# Side-chain changes in a minibinder against a carboxymuconolactone decarboxylase family protein

The target was a bacterial protein of the carboxymuconolactone decarboxylase family.

Target sequence: MTAPSAPAPARTSARIALHRHFPGAYEALSALNDTVEAGPIEPFLLELVKLRASQVNGCAYCIDMHTKDARAMGESEERMHLVAAWRESPHFTQRERVALALAEAVTLITDGHVPEDVWAAAEAEFDPDELVCLVWACAVINTWNRVAITTRSQPGAYRSTRQRVERAATA

The site combined a largely helical surface, including target Leu18, His19, Arg20 and Tyr26, with a loop around Tyr158 to Gln163. The binder was a 66-residue, three-helix miniprotein.

Starting sequence: MRVDLRDSERWRRLRERMRELAERLEEKDDDDVDDLYFQMHHALRSPKPNLEAVEEVVEEIERILQ

Predicted structure:
Amino acid sequence: MTAPSAPAPARTSARIALHRHFPGAYEALSALNDTVEAGPIEPFLLELVKLRASQVNGCAYCIDMHTKDARAMGESEERMHLVAAWRESPHFTQRERVALALAEAVTLITDGHVPEDVWAAAEAEFDPDELVCLVWACAVINTWNRVAITTRSQPGAYRSTRQRVERAATA
Amino acid sequence: MRVDLRDSERWRRLRERMRELAERLEEKDDDDVDDLYFQMHHALRSPKPNLEAVEEVVEEIERILQ
Repeated sequence: MTAPSAPAPARTSARIALHRHFPGAYEALSALNDTVEAGPIEPFLLELVKLRASQVNGCAYCIDMHTKDARAMGESEERMHLVAAWRESPHFTQRERVALALAEAVTLITDGHVPEDVWAAAEAEFDPDELVCLVWACAVINTWNRVAITTRSQPGAYRSTRQRVERAATA
Repeated sequence: MRVDLRDSERWRRLRERMRELAERLEEKDDDDVDDLYFQMHHALRSPKPNLEAVEEVVEEIERILQ
């Protein structure tokens, strides 16, 4: 006998067929994403930023995608699980910790904007081209999160086509 | 320093299959199809995809659309 007060399950389908309506927006955001991907920030770090922002926003679709992409590229299961608690983990470099702090601040923009100490750490760790690339990376993933959440994009079906990426000798 | 011609031809054929599938998917007004459509477009935008993984994706979508 099931309890009568169980909440209704989450909806099991997207709200609207995005591919059929107003596709120029998807193409434009995809092109911006491609520009960021081609920039000076290493692929593993971009995936950590994307995964963390998606967790903070609660975007199941994007968590599923970026976990699968990171795994396909060669990211460890341990680091993917621990990124949600990166402050408590020794598994992330200074460069990664600074980028994750920036990503959280940008994602939670209405909660204190980007604090001066977060920005100063980012300036110290990243050159200007890298830093601007990270700012755009944070904006791009937050935009994808918002579109996916709003339209109820469903997690689970995505299969990564990423190639494995060689990690730097001292990660 | 030349691109492997077999990989280039395999990629060309996969892109052609994906474009054909994208056309079939564009005709469907079905929210569940969004994931398949965007997955193919994501792969098509990749400069250096894992071709075996791309082929698996294409084959799965072909099965779904039977």

All structures and binding effects described here were computed, not measured. Each round altered the parent, meaning the best design up to that point.

## 1. Glu27Gly + Phe38Met

Glu27Gly + Phe38Met left predicted affinity about the same, and the parent was kept. Binder Glu27 had only grazed the target. Methionine preserved Phe38's packing against target His19 and Tyr26 but not Leu18, suggesting that a flexible hydrophobic chain could replace the ring.

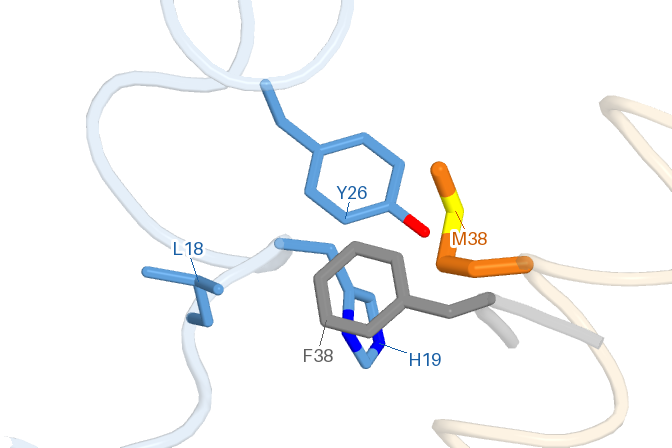
Phe38Met is shown with the old side chain in gray, the new one in orange and target Leu18, His19 and Tyr26 in blue. In every panel, a dashed line is a polar contact in that particular model; the text counts only contacts that most of the models share.

## 2. Val57Tyr

Val57Tyr was strongly disfavored by the calculation. Valine, on helix 3, had rested against target Arg159, whereas the variant could not be placed reliably. The aromatic ring may have been too large to fit beside the target loop.

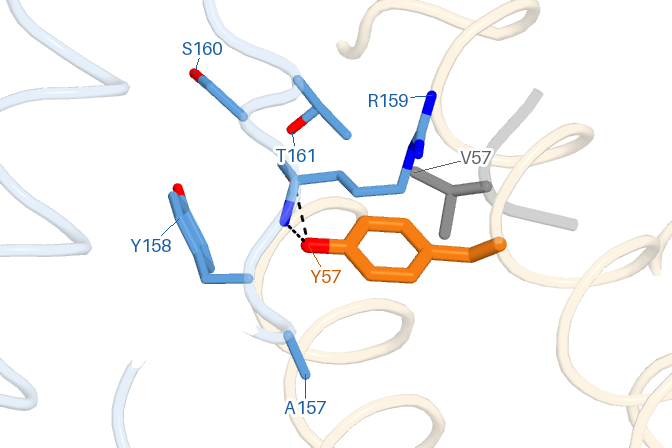
Val57Tyr is shown beside target Ala157 to Thr161.

## 3. Glu60Asp

Glu60Asp made little difference to predicted binding and was not retained. The shorter acid on helix 3 lost its packing against target Arg159 but kept the salt bridge, so the extra length appeared dispensable.

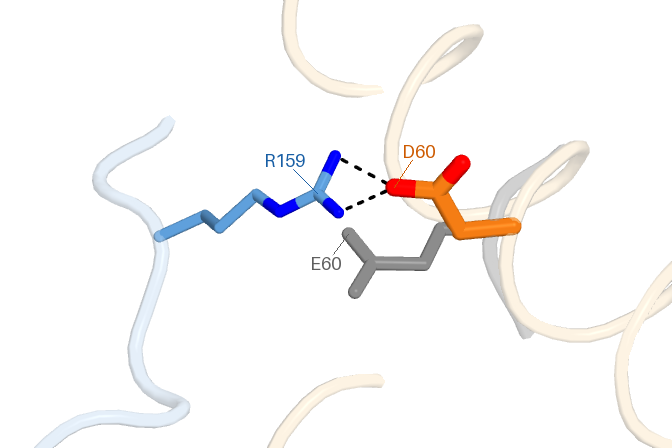
Glu60Asp is shown with target Arg159.

## 4. Asp34Asn + Gln39Asn

Asp34Asn + Gln39Asn was predicted to bind about as well as the parent, which stayed. These helix 2 positions still hydrogen-bonded to the target backbone, at Leu18 and Arg159 respectively. Some packing and the bonds from position 34 to target His19 disappeared without evident net cost.

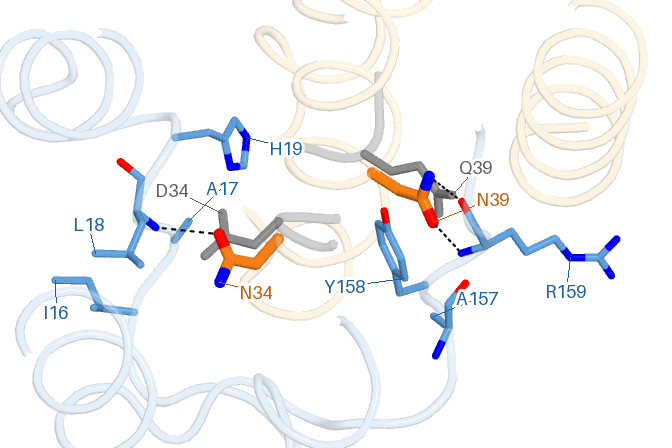
Asp34Asn + Gln39Asn is shown with target Ile16 to His19 and Ala157 to Arg159.

## 5. Lys28Arg

Lys28Arg was essentially neutral in the calculation and was set aside. Both positively charged side chains only brushed the target near Arg20, consistent with a peripheral role in this binder loop.

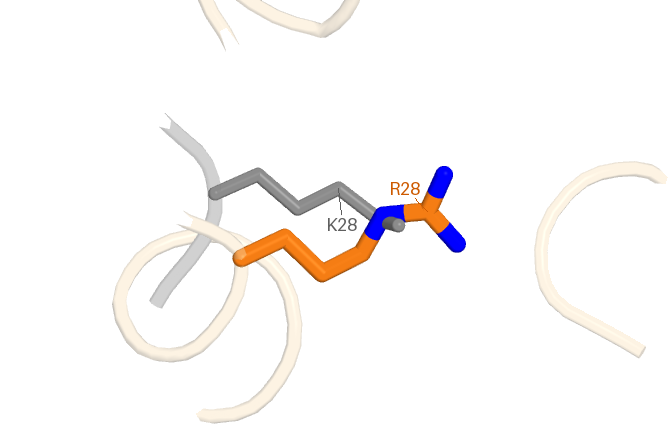
Lys28Arg is shown with no target residue near enough to draw.

## 6. Asp29Phe + Gln39Arg

Asp29Phe + Gln39Arg was predicted to weaken binding. Binder Asp29 had formed a salt bridge with target Arg20, and Gln39 had hydrogen-bonded to the backbone of target Arg159. Repulsion between the new arginine and Arg159 was plausible, but the variant's position was uncertain and neither change was isolated.

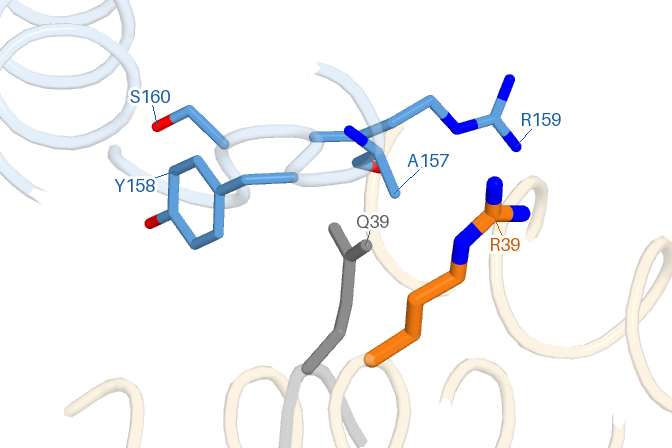
Gln39Arg is shown beside target Ala157 to Ser160.

## 7. Tyr37Glu

Tyr37Glu made the design less likely to bind, by the model. The tyrosine on helix 2 had lain against target His19, and no dependable binding arrangement emerged without it. Glutamate probably could not supply the ring's broad packing surface.

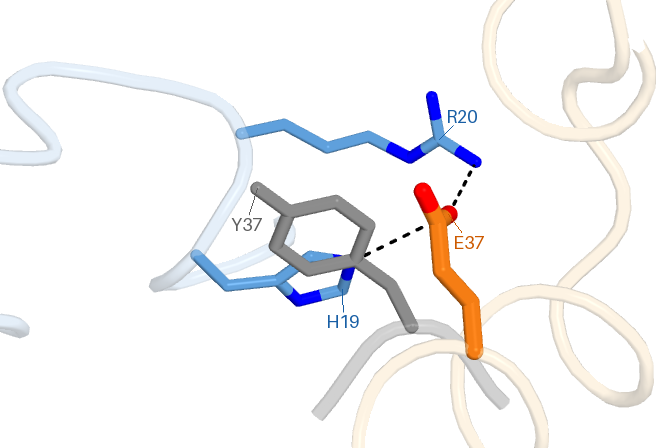
Tyr37Glu is shown with target His19 and Arg20.

## 8. His41Phe + Glu60Gln

With His41Phe + Glu60Gln, predicted affinity was lower. Binder His41 had lightly touched target Tyr26, while Glu60 had paired with target Arg159. Losing that charge or enlarging the ring could have been responsible, but the modelled complex was too uncertain to tell.

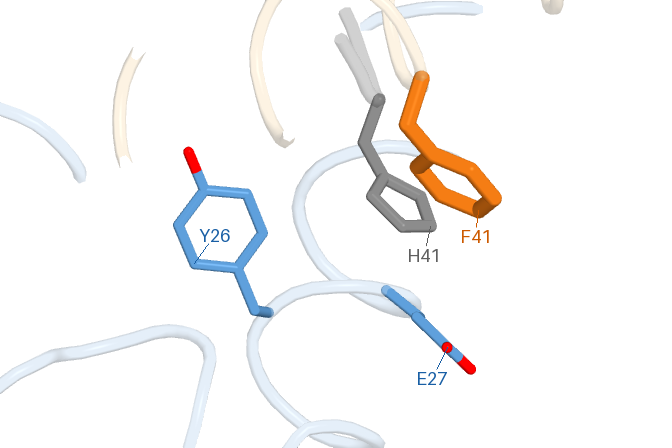
His41Phe is shown with target Tyr26 and Glu27.

## 9. Asn50Arg

Asn50Arg was predicted to bind worse. This binder loop residue had made a backbone-to-backbone hydrogen bond with target Thr161 and leaned on Gln163. A long, charged side chain may have disturbed that close approach, although the variant gave no reliable geometry.

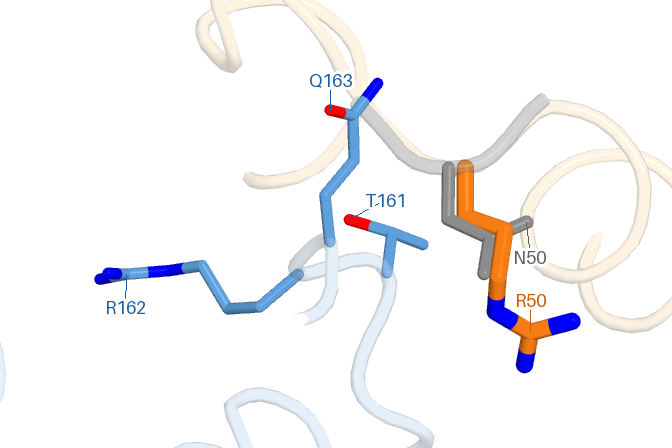
Asn50Arg is shown beside target Thr161, Arg162 and Gln163.

## 10. Asp29Ser + Asp31Ser

Asp29Ser + Asp31Ser left predicted binding roughly unchanged, so the starting design remained the parent. Position 29 lost its salt bridge to target Arg20, and position 31 traded its contacts around target Ile16 for Ser13. Binder Asp34 now paired with Arg20, possibly compensating.

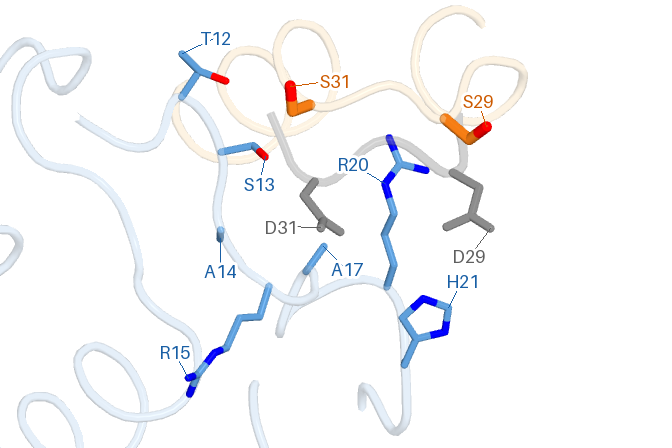
Asp29Ser + Asp31Ser is shown with target residues including Ser13, Ala14 and Arg20.

## 11. Glu26Met

Glu26Met was predicted to strengthen binding and became the parent. On helix 1, glutamate had offered only a backbone hydrogen bond to target Arg20. Methionine kept it and also packed against target His19 and Arg20. Its nonpolar chain probably suited the histidine ring and the arginine's hydrocarbon stem.

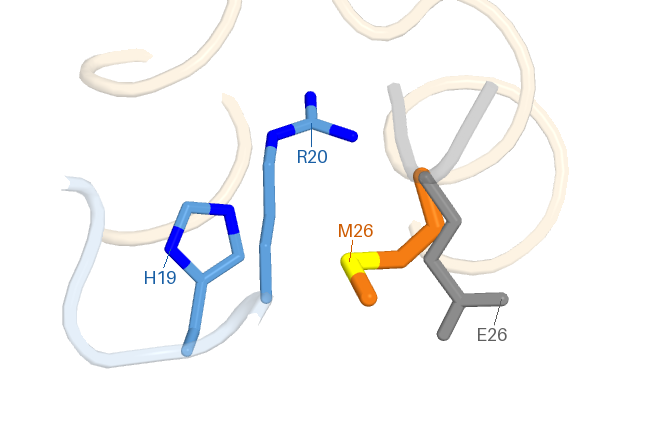
Glu26Met is shown with target His19 and Arg20.

## 12. Asp29Asn + Asp34Pro

The calculation disfavored Asp29Asn + Asp34Pro relative to the new parent. Both binder aspartates had formed salt bridges with target Arg20. Asn29 offered a hydrogen bond instead, and Pro34 retained only packing against target His19. Lost charge pairing or proline strain in helix 2 could explain the decline.

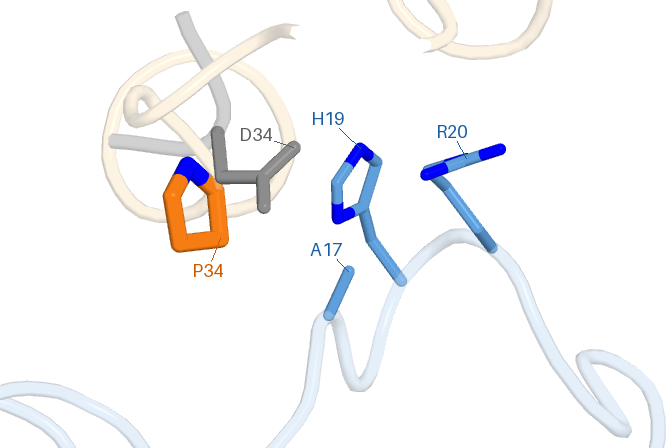
Asp34Pro is shown with target Ala17, His19 and Arg20.

## 13. Asp31Ala + His42Gln

With Asp31Ala + His42Gln, predicted affinity was higher, and both helix 2 changes were carried forward. Asp31 had no stable contact in this parent, whereas alanine settled against the nonpolar target residues Ala14 and Ile16. Gln42 kept histidine's contact with target Met65 but lost Tyr158. The alanine's hydrophobic fit was a plausible contributor, though neither change was tested alone.

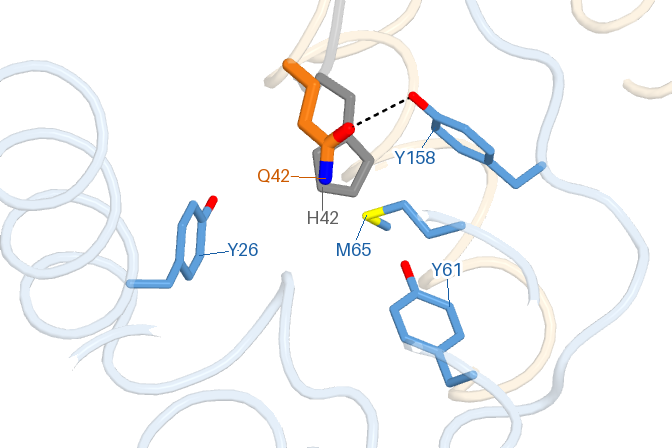
His42Gln is shown with target Tyr26, Tyr61, Met65 and Tyr158.

## 14. Arg45His

Arg45His was predicted to weaken binding. From helix 2, arginine had formed salt bridges with target Glu27 and Asp34 and touched Ser30. Histidine merely rested against target Asp34, probably being too short and too weakly charged to bridge these acids.

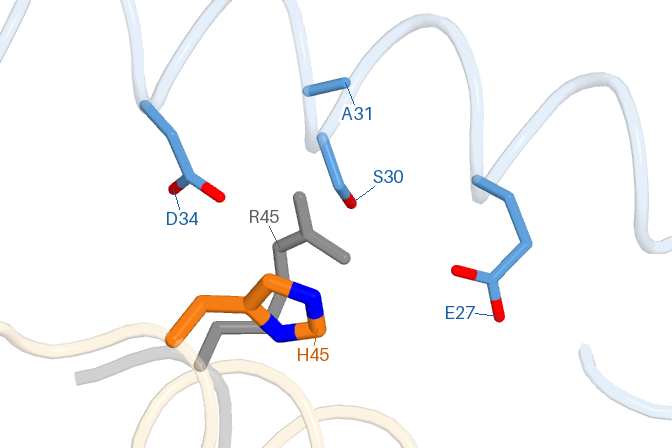
Arg45His is shown with target Glu27, Ser30, Ala31 and Asp34.

## 15. Phe38Leu + Pro49Ala

Phe38Leu + Pro49Ala was predicted to bind far worse. Leucine kept contact with target His19 and Tyr26 but lost Leu18, while Ala49 preserved the backbone bond to target Gln163. The binder also shifted on the target, perhaps because of altered packing or a more flexible binder loop.

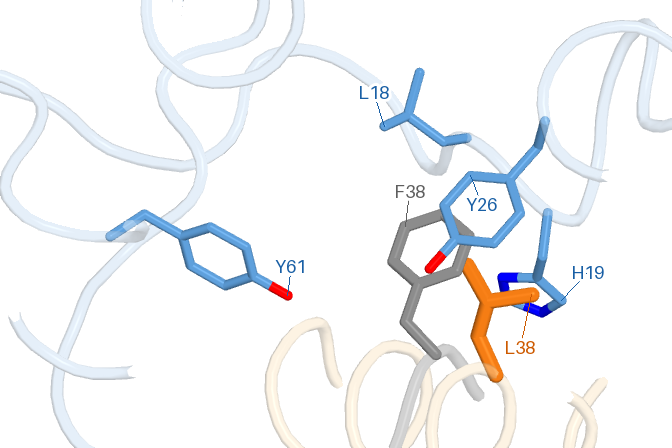
Phe38Leu is shown with target Leu18, His19, Tyr26 and Tyr61.

## 16. Phe38Leu + Ala53Pro

Phe38Leu + Ala53Pro was less likely to bind, by the model. Leucine again missed target Leu18. Proline added contact with target Ser160 alongside Thr161 but may have strained helix 3. Because methionine had lost Leu18 without net penalty in round 1, leucine's branched shape or its partner changes seemed likelier causes than that loss alone.

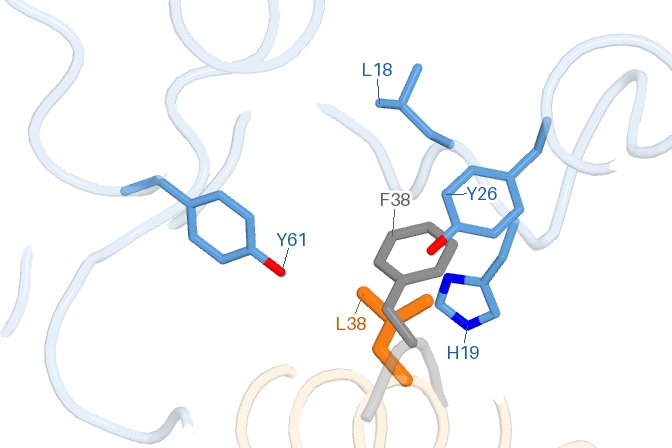
Phe38Leu is shown among target Leu18, His19, Tyr26 and Tyr61.

## 17. Tyr37Asp + His41Asn

Predicted affinity was much lower with Tyr37Asp + His41Asn. Position 37 lost its packing against target His19, echoing round 7. In this parent, His41 had touched target Tyr26 and hydrogen-bonded to target Glu27, but asparagine reached only Tyr26. Both shortened side chains may have contributed.

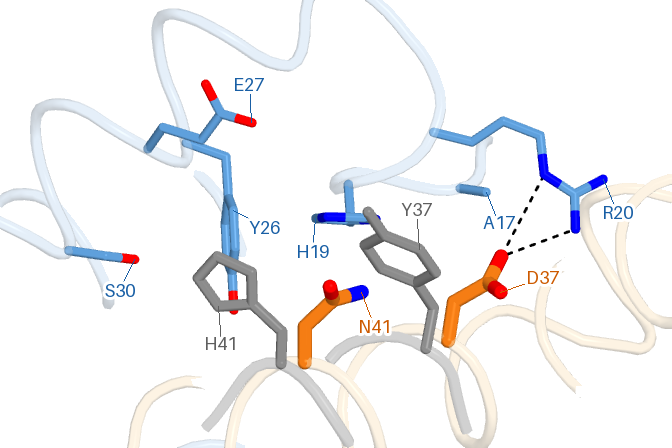
Tyr37Asp + His41Asn is shown with target residues including His19, Tyr26 and Glu27.

## 18. Asp34Thr + Lys48Asn

Asp34Thr + Lys48Asn was favored by the calculation and was retained. Like the parent's aspartate, threonine hydrogen-bonded to target His19 and the Leu18 backbone. It gained packing against His19 but lost the Ala17 contact and the bond to the His19 backbone. Binder position 48 only skimmed target Gln163 before and after. Threonine's combination of hydroxyl and methyl groups may have helped, but its effect was not isolated.

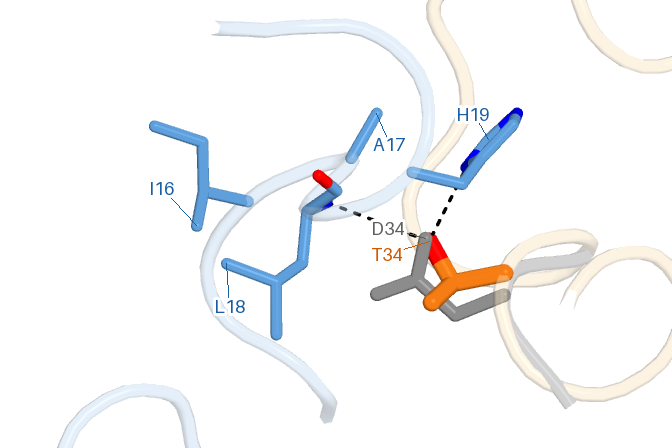
Asp34Thr is shown with target Ile16 to His19.

## Final design and target preferences

The best design came from round 18 and carried Glu26Met + Asp31Ala + Asp34Thr + His42Gln + Lys48Asn. It was predicted to bind far better than the starting design, with a confidently modelled interface.

Final sequence: MRVDLRDSERWRRLRERMRELAERLMEKDDADVTDLYFQMHQALRSPNPNLEAVEEVVEEIERILQ

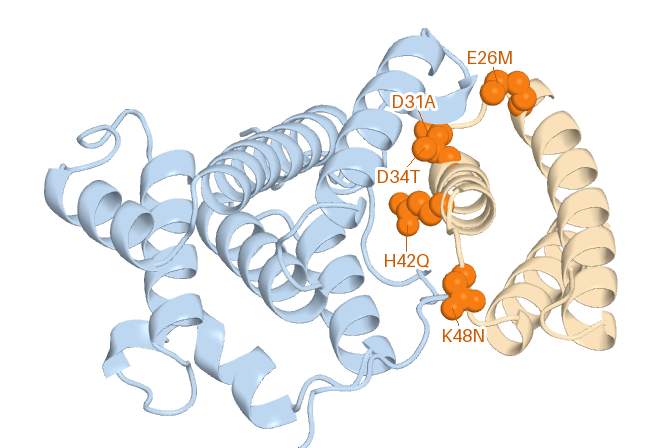
The final complex is shown with the target in pale blue, the binder in pale orange and the changed side chains as orange spheres.

The predictions favored surrounding target His19 with packing side chains: methionine at binder position 26, tyrosine at 37 and phenylalanine at 38, where methionine was also tolerated. Alanine at 31, threonine at 34 and glutamine at 42 were favored within paired changes. The target's acidic Glu27 and Asp34 were best served by a long, positive arginine at binder position 45, with histidine at 41. Along the target loop, the predictions favored keeping an amide at binder positions 39 and 50, compact valine at 57 and an acid at 60.

The predictions argued against tyrosine's bulk at 57, an acid at 37, histidine at 45 and arginine at 50. Leucine at 38, arginine at 39 and helix prolines at 34 or 53 also looked worth avoiding, although each was seen only alongside another change.